# Nanobody mutations at the surface of an archaeal peptidase A2 domain

The nanobody covered a patch of strands and adjoining loops on a peptidase A2 domain-containing protein from a Thermoprotei archaeon, where hydrophobic side chains lay among charged and polar ones. All structures and effects on binding described here were computed, and none was measured in a laboratory.

Target sequence: MKILYKRNMPIVRIRVKGLKGEKEYEAYLDTGASKCLVPEKDAEEIGLPYAGDMEIITGTGKDYIKLYKAIVKFLNKEYTILIFGKNLPEQAAIKAIVGRDILDNYKICFNGKAKEIEISELH

Starting nanobody: QVQLQESGGGLVQAGGSLRLSCAVSGIFSSDTIMYWYRQAPGKQRELVAIIGNNDFTMYADSAKGRFTISRDNTKNTVYLQMDNLKPEDTAVYYCNANRNGDDYWGQGTQVTVSS

Co-folded model of the target and the binder:
């Protein structure tokens, strides 16, 4: 299937479902991220169960990021996964990320010339 | 075509236990996400418990510590073990499956908890 870029970025609409509600995001496809990410405040608002902290290595040393249990709908499929919760600046253009936890299920071609994503399921 | 059938509901005294079953017929796989919902009279349907891929589980606060969702893939059946039942647990309980973006619903089973 082919998906056009949005704002010159590989963005796909996703839905994240928790125990108290759900939210829809325009999420950036990020092969550099191990897990999906949503704002921490949203994770708490829709009732994603907190699942502990994960140690991460930053340019300034060790830090911690919160993990949440979530149901993520991506391309008409639902995934039960652990995702990162992190608040981003309000001016940030992108509030959510799709990581390799989902992307590794697919063959993905980023066509920068055509400004589109070609994506197919791995069988 | 997937069909869901709940069973195991009934009348029980407060503090008692019930085990609900959701039998799944048709094409079924271990990556199917299974849900238990409940709907009390005059209330909106609410999510109670989820079992997902690799038996990943989530529980609503009202169920945590008292209810246990589980799955037996050899019988294509999902269970909701409900312990220490309270009158506020009185509701019709529904199982729900999501597979390849399609939602499937059972017809529901009544649970009534008397004090």
């Amino acid at each position: 299937m082919k998906i056009l870029y949005k704002r010159n970025m590989p963005i796909v609409r996703i839905r994240v479902k928790g125990l108290k509600g759900e939210k829809e995001y325009e999420a950036y496809l990020d092969t550099g991220a191990s897990k999906c990410l949503v704002p921490e405040k949203d994770a708490e608002e829709i009732g994603l169960p907190y699942a502990g902290d994960m140690e991460i290595i930053t340019g300034t040393g060790k830090d911690y990021i919160k993990l949440y249990k979530a149901i993520v709908k991506f391309l008409n499929k639902e995934y039960t996964i652990l995702i990162f919760g992190k608040n981003l600046p309000e001016q940030a253009a992108i509030k959510a990320i799709v990581g390799r936890d989902i992307l590794d299920n697919y063959k993905i071609c980023f066509n920068g010339k055509a400004k589109e994503i070609e994506i197919s399921e791995l069988h | 075509q997937v069909q869901l059938q709940e069973s195991g509901g009934g009348l029980v005294q407060a503090g008692g236990s019930l085990r609900l079953s959701c039998a799944v017929s048709g094409i079924f796989s271990s990556d199917t996400i299974m849900y238990w919902y409940r709907q009390a009279p005059g209330k909106q349907r609410e999510l109670v418990a989820i079992i997902g891929n690799n038996d990943f589980t989530m529980y609503a606060d009202s169920a945590k510590g008292r209810f246990t969702i589980s799955r037996d893939n050899t019988k294509n059946t999902v269970y909701l073990q409900m312990d220490n039942l309270k009158p506020e647990d009185t509701a019709v309980y529904y199982c729900n499956a999501n597979r390849n973006g399609d939602d499937y619903w059972g017809q529901g089973t009544q649970v009534t908890v008397s004090s």

Residues are numbered sequentially along each chain, without an antibody numbering scheme. Mutations are always in the nanobody, and each trial was built on and compared with the best design so far.

## 1. T32I+D55G+N98K

T32 in CDR1 and D55 in CDR2 had no steady target contact, while N98 in CDR3 grazed target E78. The variant was predicted to bind far worse, with no reliable pose. A lysine near a glutamate might seem attractive, but this combination was unfavorable, and the responsible mutation was not isolated.

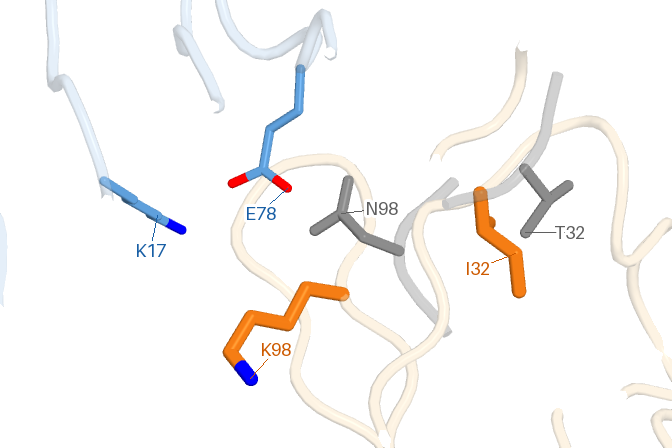
N98K and T32I near target K17 and E78, with old side chains gray, new ones orange and target residues blue. Throughout, dashed lines are the polar contacts of just the one model drawn; a bond that most other predictions lack is treated as absent in the text.

## 2. M34V+N100E

M34 in CDR1 made no steady contact, and N100 in CDR3 only brushed target N76. The modelled interaction got stronger, and both mutations were kept. Neither position changed its contacts, but nanobody Y35 now packed on target K17, suggesting an indirect adjustment of the fit.

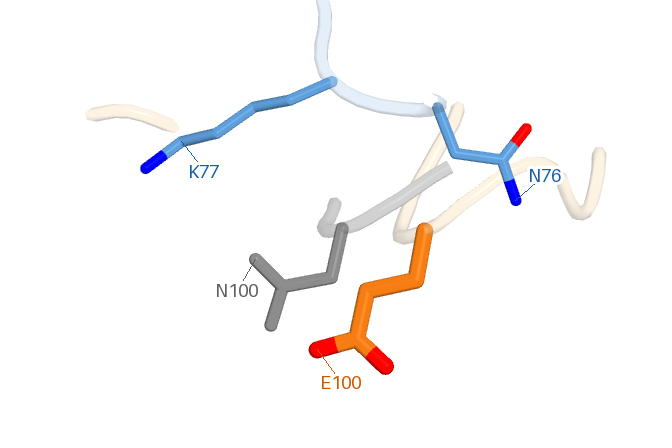
N100E beside target N76 and K77.

## 3. Y35I+G101I

Y35 in CDR1 packed on target K17 and I71 and hydrogen-bonded to E78. G101 in CDR3 lightly touched target K73 and N76. This variant was expected to be a much weaker binder and could not be placed confidently. Isoleucine lacks tyrosine's reach and hydroxyl, although added bulk at position 101 may also have mattered.

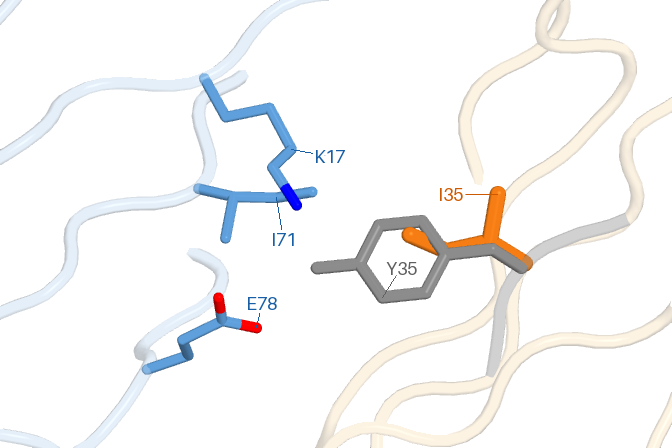
Y35I laid onto the earlier design's pose, with target K17, I71 and E78.

## 4. F56D+N98H

F56 in CDR2 lay against target K69, T80, I81 and L82, and N98 rested on target E78. The pair was far inferior by the score and gave no dependable pose. A small, charged aspartate probably could not replace the ring's broad nonpolar surface, though N98H was not tested separately.

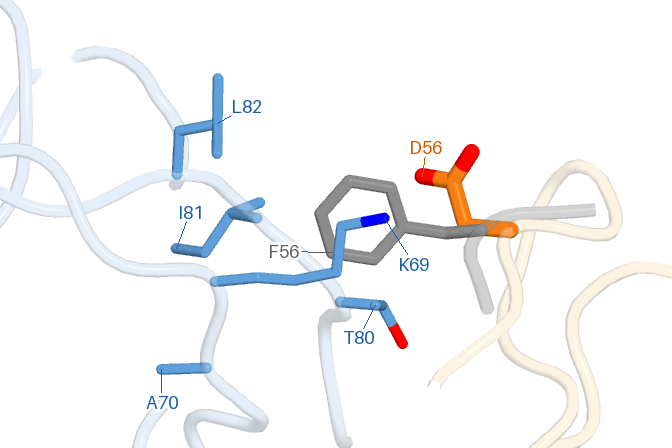
F56D with target K69, A70, T80, I81 and L82.

## 5. I33K+Y35K+F56D

I33 in CDR1 packed on target E78 and T80, Y35 spanned target K17, I71 and E78, and F56 covered target K69, T80, I81 and L82. The modelled interaction became much weaker, leaving the placement uncertain. Charges at three packing positions probably cost more in lost water contacts than any salt bridge could repay.

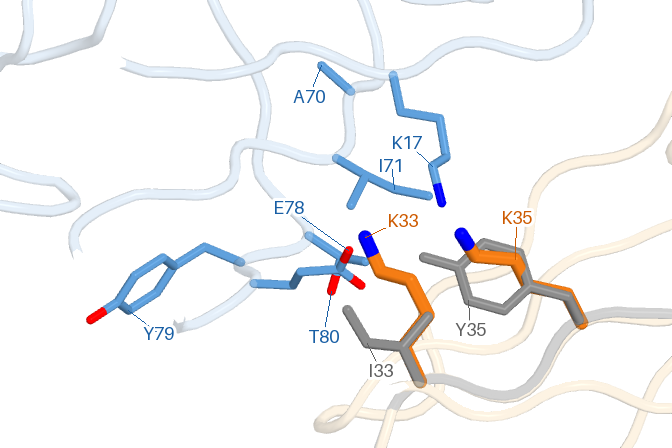
I33K and Y35K laid onto the earlier design's pose, near target K17, I71, E78 and T80.

## 6. I50V

I50 in CDR2 packed on target I71. With valine there, the nanobody was predicted to bind better, and the mutation was carried forward. V50 retained the contact, while nanobody M58 gained one with target G18. Removing a single carbon may have let the surfaces settle together while preserving the hydrophobic pairing.

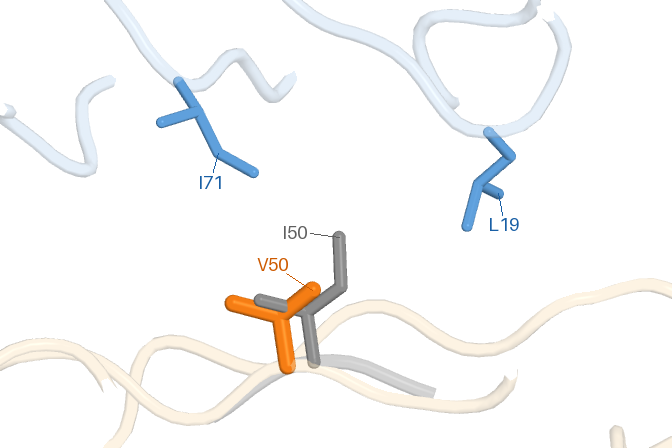
I50V with target L19 and I71.

## 7. N54G+Y59M

In CDR2, N54 had no steady contact and Y59 just reached target L19. The variant was superior by the score and became the best design so far. The mutated positions gained no contacts, but nanobody F56 and M58 both picked up target A70, and M58 left G18. Glycine's backbone freedom may have helped reseat the loop, but Y59M could equally have contributed.

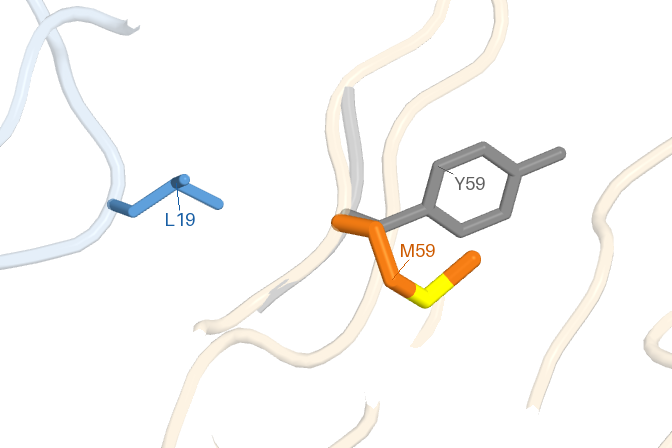
Y59M beside target L19.

## 8. Y35N+G52L

Y35 contacted target K17, I71 and E78, whereas G52 in CDR2 barely met target T80. A much weaker binder was expected, and no convincing pose emerged. Asparagine can form hydrogen bonds but is probably too short to substitute for tyrosine, and leucine may have crowded the space beside T80.

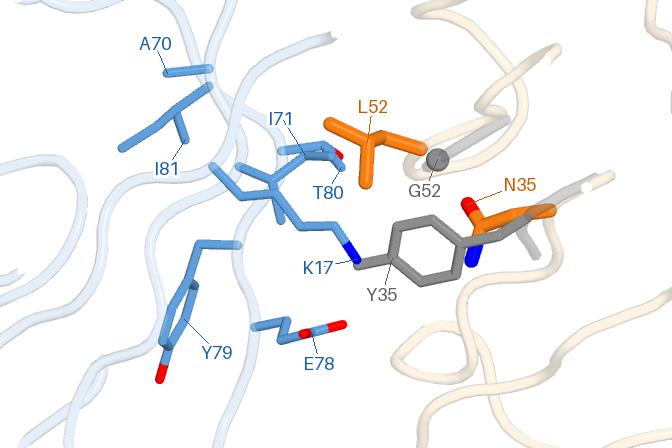
Y35N and G52L laid onto the earlier design's pose, near target K17, I71, E78 and T80.

## 9. Y35E

This mutation alone replaced the tyrosine that packed on target K17 and I71 and hydrogen-bonded to E78. Predicted binding was far worse, without a trustworthy pose. Glutamate could in principle pair with K17, but it would face the like charge of E78 and cover I71 poorly. This isolated result supported a need for the tyrosine itself.

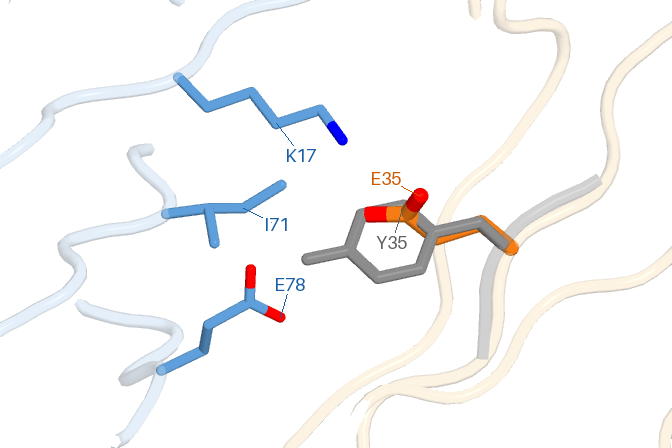
Y35E laid onto the earlier design's pose, with target K17, I71 and E78.

## 10. N53H+M58V

In CDR2, N53 hydrogen-bonded to target T80, including through its backbone, and M58 lay across target L19, P49, K69, A70 and I71. The modelled interaction weakened sharply, and the pose was unresolved. Valine probably could not span methionine's patch, while histidine may have disturbed the bonding to T80.

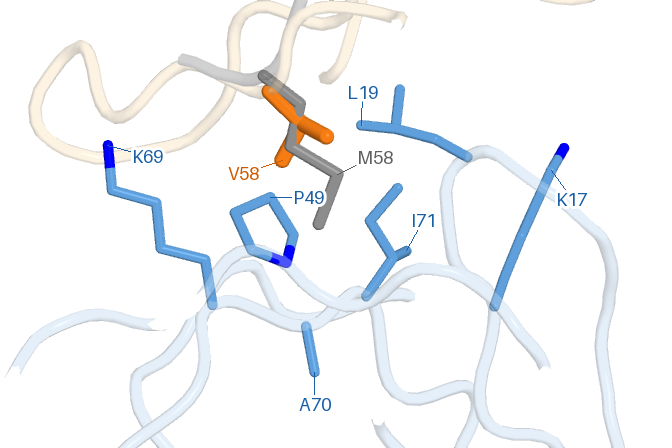
M58V laid onto the earlier design's pose, with target L19, P49, K69, A70 and I71.

## 11. F56P

F56 packed on target K69, A70, T80 and I81. Proline at this position was far inferior by the score and yielded no confident placement. It removed the aromatic ring and constrained the backbone, so both the packing and the neighboring CDR2 hydrogen bonds may have suffered.

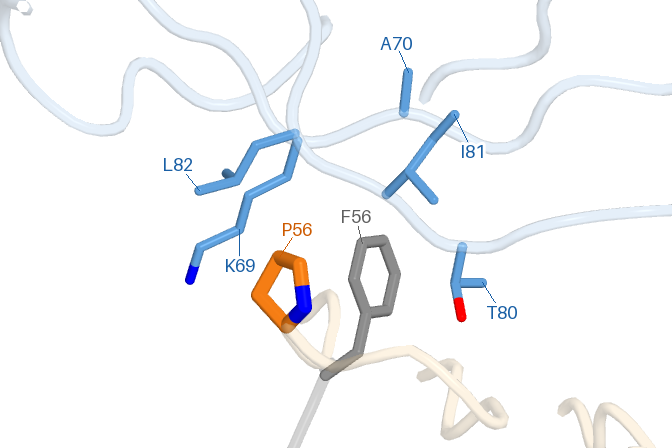
F56P with target K69, A70, T80, I81 and L82.

## 12. G52Y+T57S

G52 grazed target T80, and T57 in CDR2 made a backbone hydrogen bond to target K69. The variant was predicted to bind much worse and lacked a credible pose. Serine could still have made a backbone bond, so crowding at position 52 seemed the likelier cause, consistent with the G52L variant but not isolated.

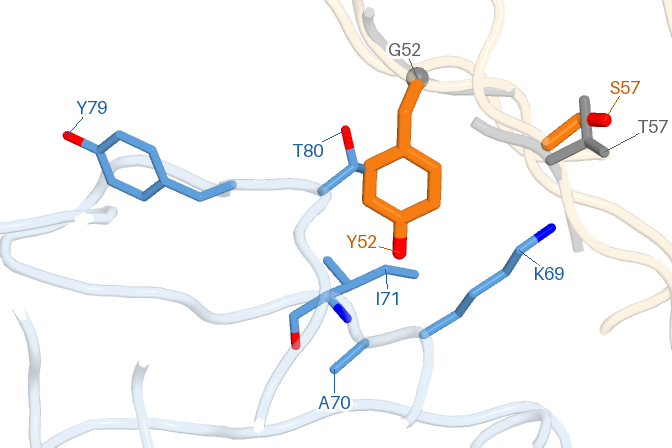
G52Y and T57S laid onto the earlier design's pose, near target K69, Y79 and T80.

## 13. R99W

R99 in CDR3 had no steady contact with the target. The modelled interaction stayed about the same, and the mutation was not adopted here. Tryptophan made no steady contact either, which probably explained why so large a chemical change mattered so little.

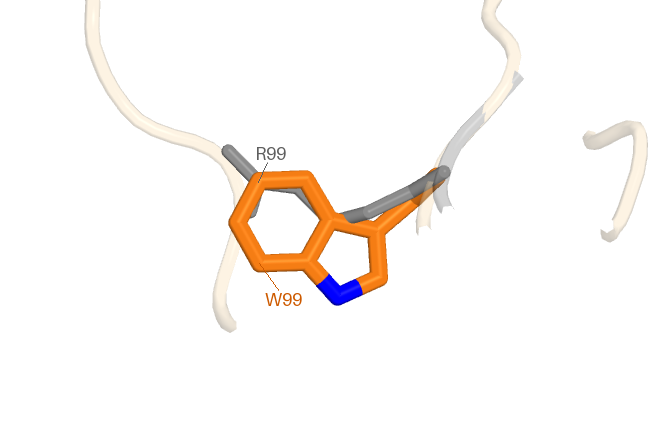
R99W, with no target residue close enough to be drawn.

## 14. V50L+F56P

V50 touched target I71, and F56 covered target K69, A70, T80 and I81. This pair was expected to make a far weaker binder, with no reliable pose. F56P had done the same alone, so little could be learned about leucine at position 50.

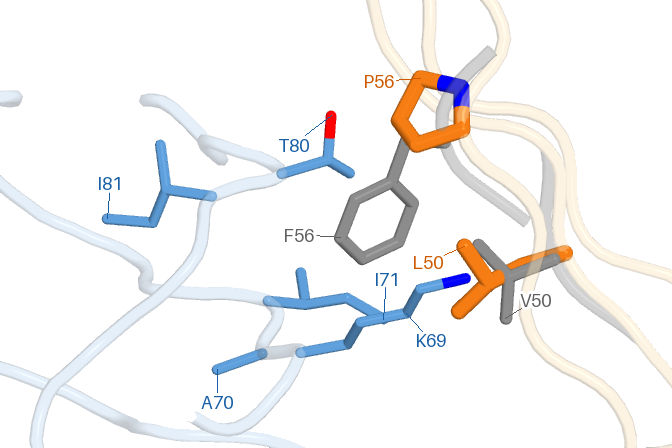
F56P and V50L laid onto the earlier design's pose, with target K69, A70, I71, T80 and I81.

## 15. N53Q+F56R

N53 hydrogen-bonded to target T80, which F56 also covered along with K69, A70 and I81. The result was greatly inferior by the score, and its placement was uncertain. Arginine would bring positive charge beside target K69, and the longer glutamine may have misaligned the bonding to T80.

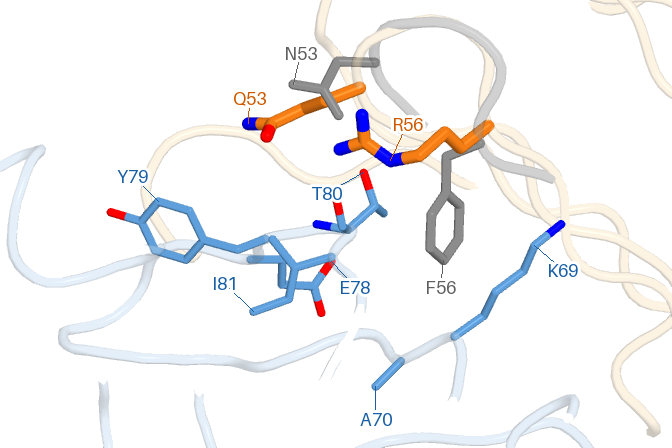
F56R and N53Q laid onto the earlier design's pose, near target K69, A70, T80 and I81.

## 16. R99W+E100N+D103S

In CDR3, R99 and D103 had no steady contacts, while E100, here returned to asparagine, brushed target N76. The nanobody was predicted to bind better, and all three mutations were kept. Their own contacts were unchanged, but nanobody Y35 gained packing on target E78 and nanobody N98 gained a hydrogen bond to it. Removing two negative charges may have eased the approach to E78. R99W alone had made little difference, but the individual contributions here remained unknown.

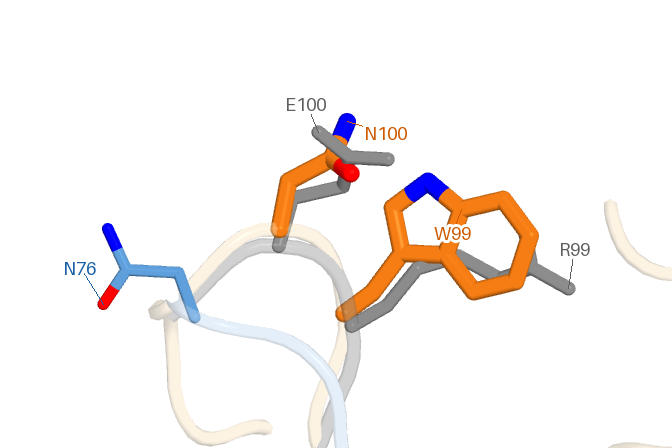
E100N and R99W, with target N76.

## 17. M58I+N100T

M58 spanned target L19, P49, K69, A70 and I71, and N100 lightly touched target N76. The modelled interaction got much weaker, although a pose was retained. T100 still brushed N76, but I58 no longer reached A70, and nanobody N53 lost its backbone hydrogen bond to target T80. A branched side chain may have seated CDR2 less well than flexible methionine, though N100T was a possible contributor.

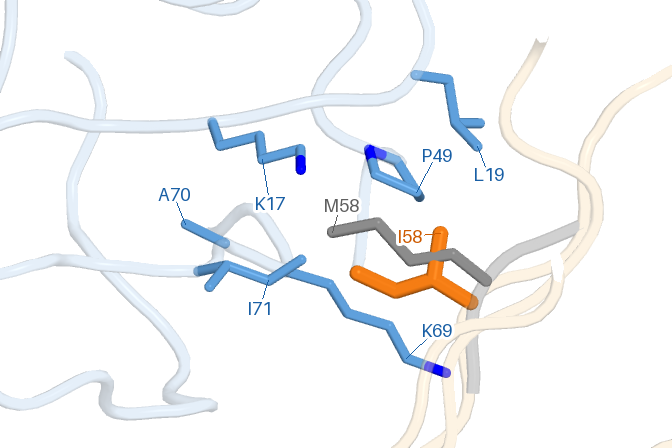
M58I with target L19, P49, K69, A70 and I71.

## 18. M58H+G101L

M58 filled the patch from target L19 to I71, and G101 now shared a backbone-to-backbone hydrogen bond with target N76. The variant was expected to be a far weaker binder and was not confidently placed. A rigid, polar histidine may have fitted the patch poorly, and leucine may have distorted the CDR3 backbone.

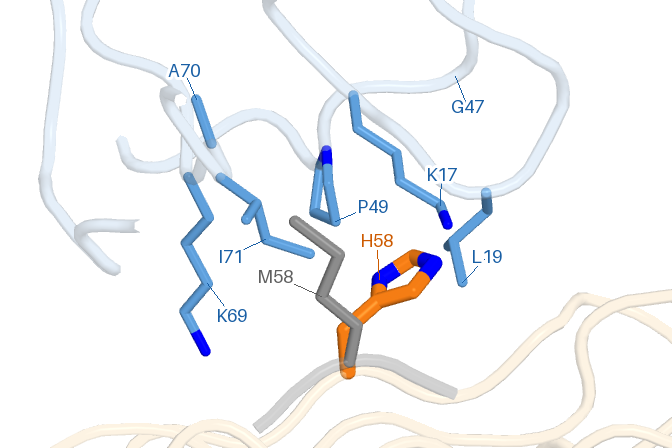
M58H laid onto the earlier design's pose, with target L19, P49, K69, A70 and I71.

## 19. F56Y+G101L

F56 packed on target K69, A70, T80 and I81, and G101 bonded to the backbone of target N76. Binding was predicted to be far worse. Y56 traded A70 for L82 and hydrogen-bonded to the I81 backbone, while L101 packed on N76 without the former bond. Nanobody M58 lost target K69 and A70, and N98 lost its packing on target E78. The new hydrogen bond apparently did not offset these losses, which either mutation could have caused.

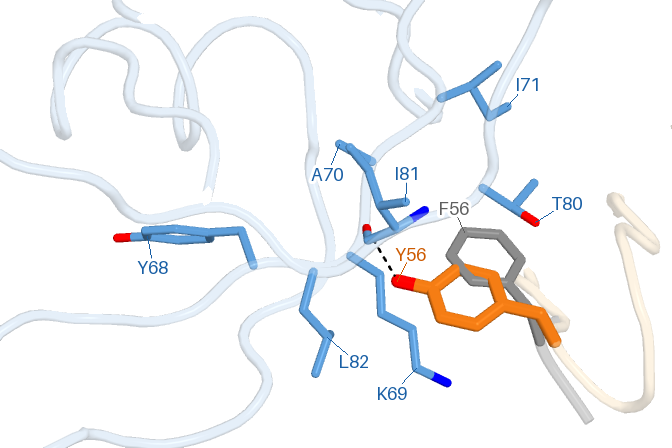
F56Y with target K69, A70, T80, I81 and L82.

## The final design and what the target favors

The best design overall came from trial 16 and differed from the start by M34V+I50V+N54G+Y59M+R99W+D103S. It was predicted to bind far better than the starting nanobody, with a confidently modelled interface.

Final nanobody: QVQLQESGGGLVQAGGSLRLSCAVSGIFSSDTIVYWYRQAPGKQRELVAVIGNGDFTMMADSAKGRFTISRDNTKNTVYLQMDNLKPEDTAVYYCNANWNGDSYWGQGTQVTVSS

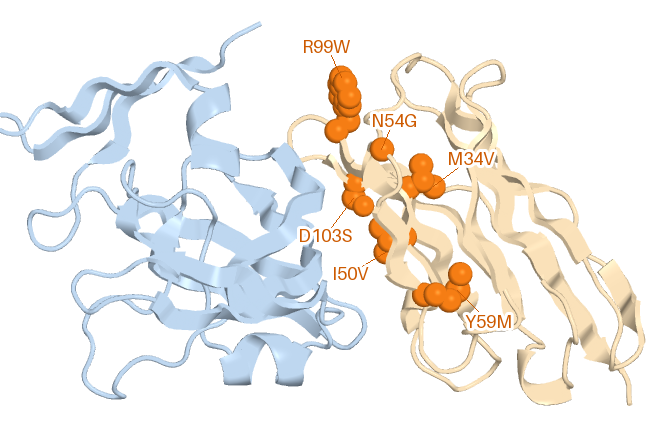
The final complex, with the target pale blue, the nanobody pale orange and side chains that differ from the start as orange spheres.

The predictions favored a hydrophobic center: phenylalanine at nanobody position 56 over target K69, A70, T80 and I81, flexible methionine at 58 reaching target L19, P49 and I71, and compact valine at 50 against I71. Tyrosine at 35 combined packing on target K17 and I71 with a hydrogen bond to E78. Nanobody I33 added nonpolar cover over target E78, Y79 and T80, and framework L47 covered target L19.

Hydrogen bonds surrounded this center, from nanobody Y37 to target K17, N98 to target E78, and the backbones of N53, T57 and G101 to target T80, K69 and N76, respectively.

The predictions argued against charge at the packing positions, proline at 56, substitutes for M58 and bulk in place of G52 or G101, although only Y35E and F56P were tested alone among these. They favored preserving the main contacts, trimming position 50 and varying nearby residues that touched the target little or not at all.